Researcher: The target is a metal-sensitive transcriptional regulator from a Hydrogenedentes bacterium.

Target sequence: MKEKEKKTKVIERLNRIEGQIRGLRLMIEKERPCFDILKQVSAVRGALRSLGQVILQEHLNECLISFDKDEVKIKEFKDNLVQLFSKICSSE

Starting minibinder: SKKKREKLKKKIKNYFFILGQLNIMAQAIKKVFKKVGKKEKAKKAEKLAKQVEETIEDVKKNIKGDEEEKLKQVKKAYKKVKKLIEKLIGLL

Predicted structure:
Amino acid sequence: MKEKEKKTKVIERLNRIEGQIRGLRLMIEKERPCFDILKQVSAVRGALRSLGQVILQEHLNECLISFDKDEVKIKEFKDNLVQLFSKICSSE
Amino acid sequence: SKKKREKLKKKIKNYFFILGQLNIMAQAIKKVFKKVGKKEKAKKAEKLAKQVEETIEDVKKNIKGDEEEKLKQVKKAYKKVKKLIEKLIGLL
């Protein structure tokens, strides 16, 4: 899958989430039952979680595509991994 | 209490999410060594990445008990996976 196609898929997922958020706002404006609103909130959280995993996978794949035996690019990859690792672990 | 149990359930779900992200990272590091062709480091990375996968699979398969017991089990898996990722990054 080409890099541009992967970015398009991320944007498509984000557009769907945007629509889910607009739907959530409408549910609140129409005073839908609290349980229905909370179920939709949970669905949006799940969609954002899934989007985050896709973004992580795409970022690491982009690093791999541009990766070669150049020691400078290996160091850049390592530095990016350390920063990402720190961010993931701080969310515990 | 019901409030405490729900808080523990959220923590357990968060640890499983973090474990998923760490597994993605482990697989990416393994692919780097396959691309660079360094046999000894590639074998080490393969072994470490497999241990990450096995640790996550084992906790998913064997997790039991109330929410407090489940939290202890997933936190133990997280600590082990975290150390494995540190070793993988250190190979770079």

Modeller: However plausible they seem, the structures and binding effects here are computed, not measured.

Researcher: What do Q21M, A28Q and K31R do in the binder's first helix?

Modeller: The mutant underperforms in silico, so the starting design remains the current lead. Originally, binder Q21 lies against target L56 and I88, A28 against target L60, and K31 against target L64. The mutant cannot be placed reliably, which leaves the cause open.

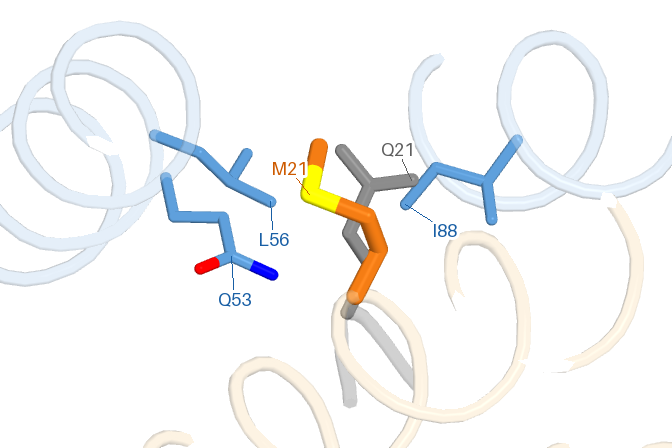
Q21M, with the old side chain gray, the new one orange, and target Q53, L56 and I88 blue. Dashes in these pictures mark polar contacts in a single prediction; only those that persist from model to model count as bonds in the text.

Researcher: And K10E with F17Y, in the same helix?

Modeller: Predicted affinity increases, and this becomes the current lead. Binder K10 has no steady partner, whereas E10 forms salt bridges with target R45 and R49. Binder Y17 keeps phenylalanine's packing against target R49 and Q53, and its backbone now hydrogen-bonds to that glutamine. Charge pairing plausibly contributes, though neither substitution is isolated.

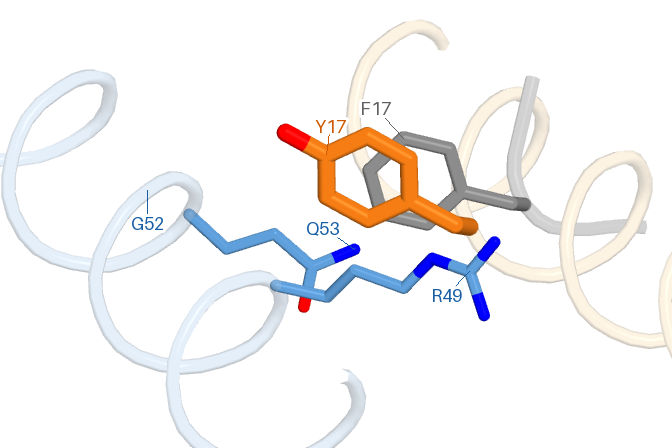
F17Y beside target R49, G52 and Q53.

Researcher: What about E10K, Y17N and A28V?

Modeller: These are expected to hurt, and are dropped. Binder K10 trades the salt bridges for a positive charge near target R45, probably a repulsive arrangement, and binder N17 loses target Q53. Valine at 28 reaches target F77 as well as L60.

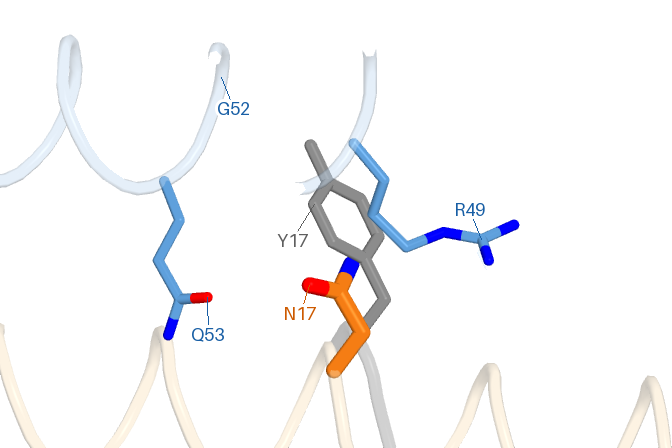
Y17N near target R49, G52 and Q53.

Researcher: How about E86Y in the third helix, with L92R at the binder's tail?

Modeller: Predicted affinity decreases sharply, so the current lead stays. Its E86 rests on target F85, and its L92 on target F77 and K78. Arginine may suit that partly nonpolar patch poorly, but there is no dependable mutant complex to inspect.

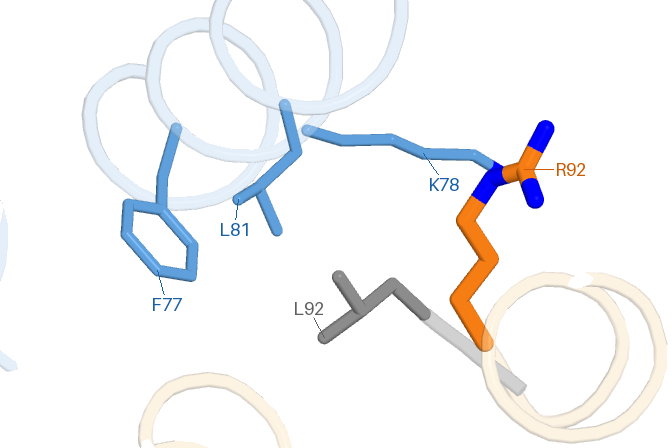
L92R laid onto the earlier design's pose, with target F77, K78 and L81.

Researcher: What happens with E10Q, M25Q and A28L?

Modeller: This mutant is much less likely to bind, by the model, and is set aside. Its placement is uncertain. Binder position 10 loses the charge that pairs with the target's arginines, and Q25 puts a polar group where methionine meets target L81, F85 and I88. Leucine at 28 might also crowd target L60.

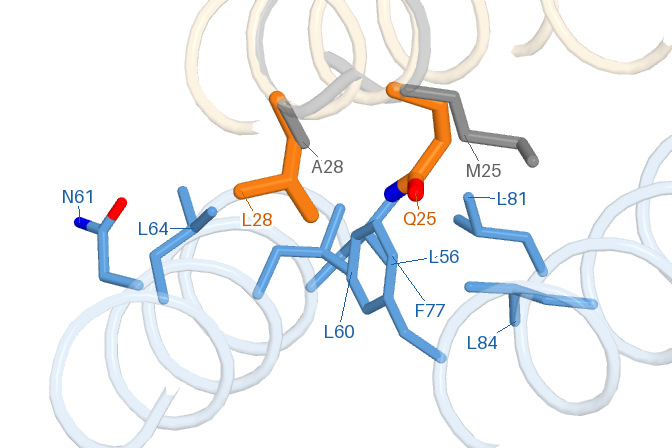
M25Q and A28L overlaid on the earlier pose, near target L56, L60, L64 and L81.

Researcher: And K31V, V32L, K35T and E86Y?

Modeller: The mutant underperforms badly in silico and is not kept. In the current lead, K31 touches target L64, V32 meets target F67 and F77, and K35 hydrogen-bonds to the target backbone at L64 and F67. Threonine may be too short for those bonds, but no clear binding mode emerges. E86Y, beside target F85, again comes with other substitutions, so its share is unknown.

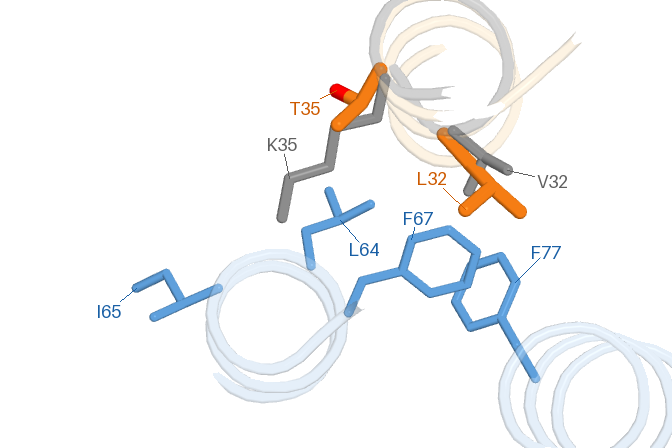
V32L and K35T on the earlier pose, with target L64, I65, F67 and F77.

Researcher: What of Y15H, I18V, M25F and A28W?

Modeller: They are expected to hurt greatly, and none carries forward. Binder Y15 and I18 both contact target E92 beforehand. The new rings at 25 and 28 may overfill the space by target L81, F85 and L60, though the mutant's position is too uncertain to tell.

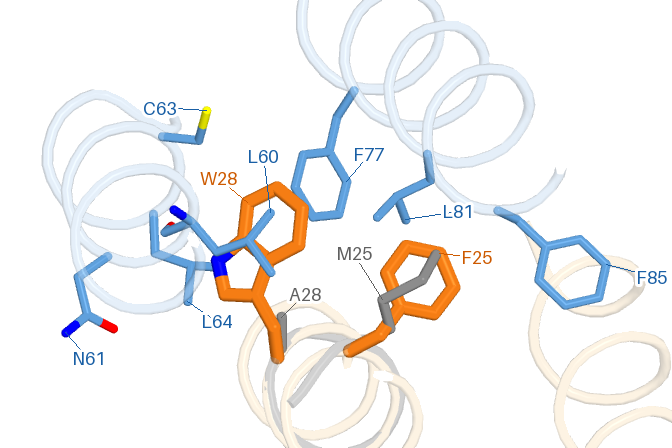
M25F and A28W on the earlier pose, among target L60, F77, L81 and F85.

Researcher: How do Y17R, K35E and V36Y fare?

Modeller: Predicted affinity falls steeply, leaving the current lead in place. No trustworthy complex emerges, but binder R17 could repel target R49, and glutamate at 35 cannot donate lysine's hydrogen bonds to the target backbone. The original binder V36 only grazes target F67 and I74.

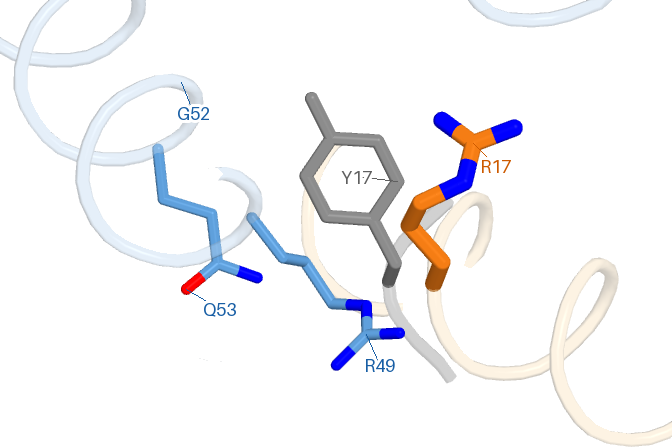
Y17R with target R49, G52 and Q53.

Researcher: And Y17W, L22W, V36L and K82I?

Modeller: By the model, binding is far less likely, so these are discarded. Binder L22 and K82 flank target F85 from the first and third helices, while binder Y17 lies along target R49 and Q53. The tryptophans may be too bulky, although their contacts are unresolved.

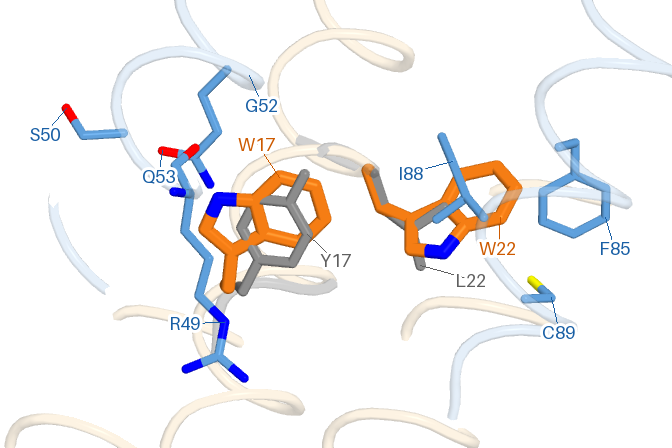
Y17W and L22W overlaid on the earlier pose, with target R49, Q53, F85 and I88.

Researcher: What comes of K2E, M25L, V32F and I85V?

Modeller: This mutant outperforms the current lead in silico and replaces it. Binder F32 keeps valine's contacts with target F67 and F77 and extends to I74 and K78, suggesting that the ring fills this patch better. Binder L25 retains target L81 and F85 but loses I88, binder V85 still meets target F85, and binder E2 has no steady partner. Other contacts shift too, so no single substitution earns the credit.

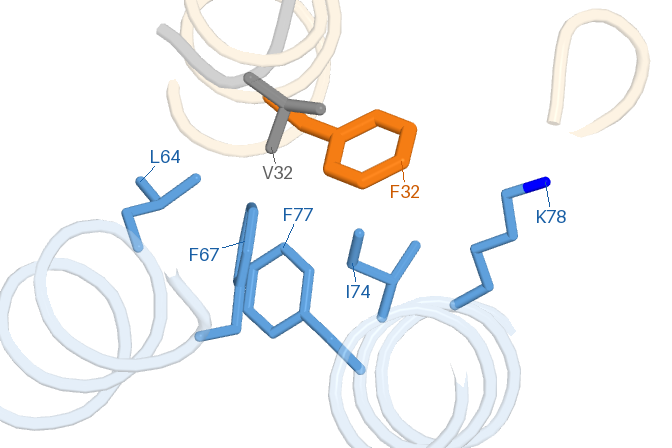
V32F among target F67, I74, F77 and K78.

Researcher: What about K3L, K4E and Q21L?

Modeller: They are expected to help, and all enter the current lead. Binder Q21 touches only target I88 at this stage, while L21 also reaches target Q53 and L56. Leucine plausibly suits these largely nonpolar surroundings. Binder positions 3 and 4 make no lasting contact before or after, but could matter indirectly.

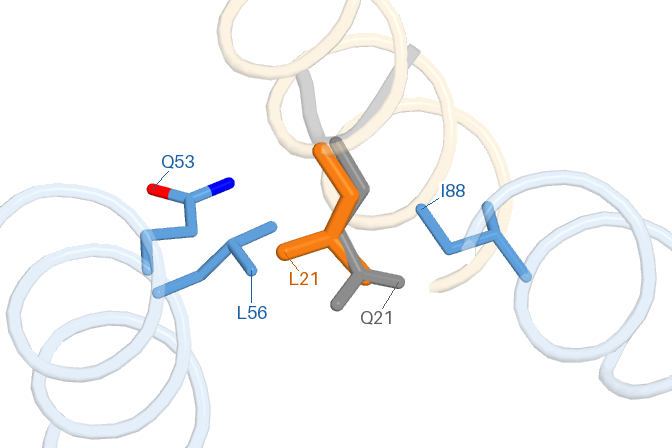
Q21L beside target Q53, L56 and I88.

Researcher: And Y17R with I29L?

Modeller: Predicted affinity decreases greatly, so neither stays. Binder L29 sits more fully against target L81, but binder R17 loses target R49 while keeping Q53. Binder E10's salt bridges vanish, as does binder K13's hydrogen bond to target S42. Added positive charge may unsettle this end of the interface.

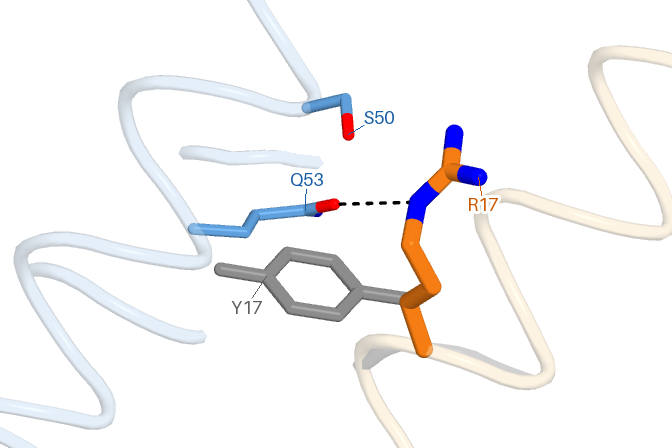
Y17R near target S50 and Q53, with the old binder laid onto the new pose.

Researcher: How do K13M, I18V, L21Y and A28F compare?

Modeller: The mutant strongly underperforms in silico, and the current lead holds. Binder M13 loses the bond to target S42, and V18 only brushes target E92. Binder Y21 gains hydrogen bonds to the target backbone, and F28 adds target L64, F77 and L81. Yet binder E10 loses target R49 and binder F32 loses target I74, so the larger rings may gain contacts at their neighbours' expense.

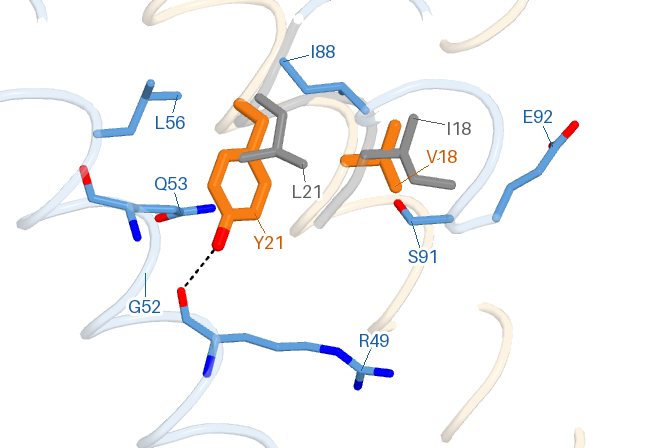
L21Y and I18V with target R49, Q53, L56, I88 and E92.

Researcher: What do E10D and L25I do?

Modeller: Predicted affinity is about the same, and the current lead is retained. Binder D10 still pairs with target R45 and R49, suggesting that charge matters more than length. Binder I25 keeps target F85 and exchanges L81 for L84.

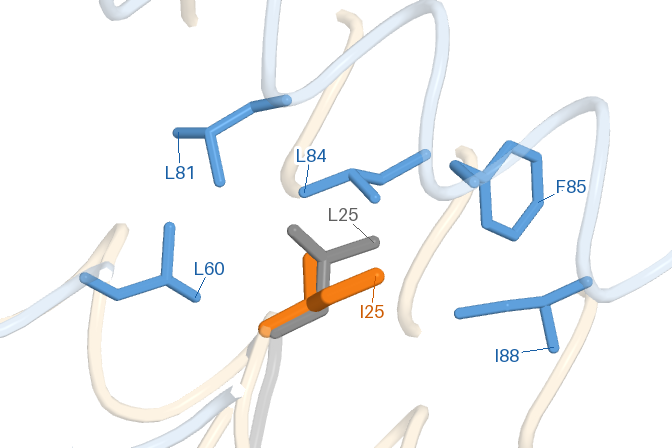
L25I among target L81, L84 and F85.

Researcher: And N14R with Y17F?

Modeller: The mutant performs comparably in silico and is not adopted. Binder F17 preserves tyrosine's contacts, so the hydroxyl appears dispensable. Where binder N14 scarcely reaches the target, R14 hydrogen-bonds to the backbone of target S91 but approaches the positive target R49, effects that may cancel.

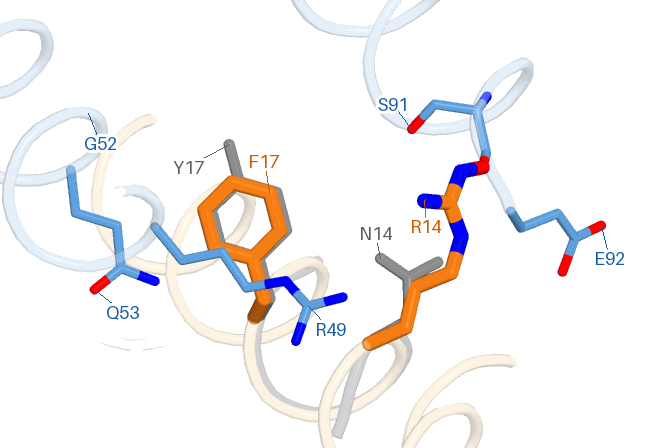
Y17F and N14R near target R49, Q53, S91 and E92.

Researcher: What happens with I18Q, A28M, F32N and E86F?

Modeller: These are expected to hurt severely and are left out. Small, polar asparagine probably cannot replace binder F32's ring against target F67, I74 and F77. The other substitutions alter side chains facing target E92, L60 and F85, and without a credible complex the cause stays uncertain.

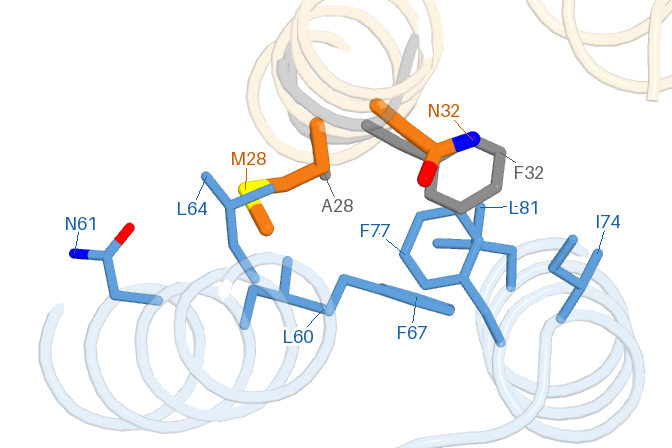
F32N and A28M with target L60, F67, I74 and F77.

Researcher: And Y17R with Y78S?

Modeller: The model makes this mutant less likely to bind, so the current lead stands. Binder R17 still lies against target R49, now bringing like charges together. In the third helix, S78 keeps little of tyrosine's contact with target E92. Either could contribute.

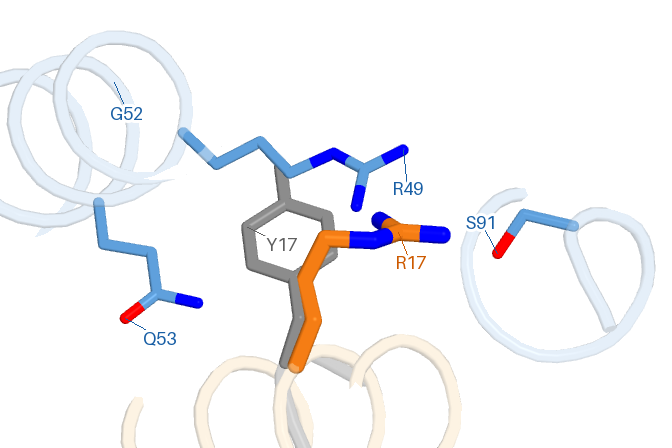
Y17R beside target R49, G52, Q53 and S91.

Researcher: Which design is best overall?

Modeller: The one carrying K2E, K3L, K4E, K10E, F17Y, Q21L, M25L, V32F and I85V. It far outperforms the start in silico, with a confidently predicted interface.

Its sequence: SELEREKLKEKIKNYFYILGLLNILAQAIKKFFKKVGKKEKAKKAEKLAKQVEETIEDVKKNIKGDEEEKLKQVKKAYKKVKKLVEKLIGLL

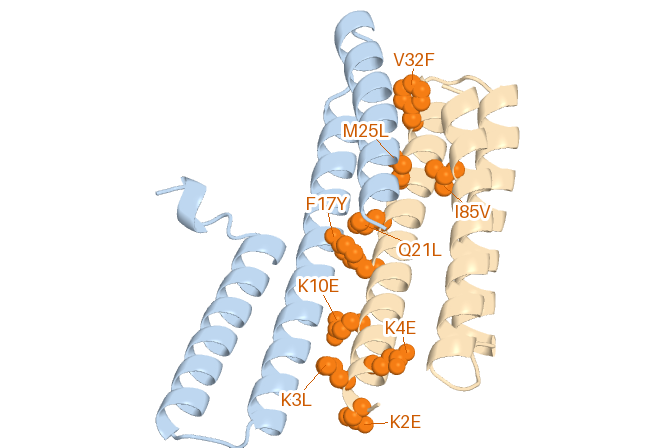
The final complex, with the target pale blue, the binder pale orange and side chains that differ from the start as orange spheres.

Researcher: What does this target want from a binder?

Modeller: The predictions favor an acidic residue at binder position 10, facing target R45 and R49, and tyrosine or phenylalanine at 17, along target R49 and Q53. Further along the first helix they favor nonpolar side chains: leucine at 21 against target L56 and I88, leucine or isoleucine at 25 against target F85, alanine at 28 by target L60, and phenylalanine at 32 among target F67, I74 and F77. The best design also keeps hydrogen bonds from its K13 and K35, and surrounds target F85 with its L22 and third helix.

They disfavor positive charge at binder positions 10 and 17, polar residues at 25 and 32, and anything larger than alanine at 28. Every mutant combines substitutions, so each of these preferences is an inference.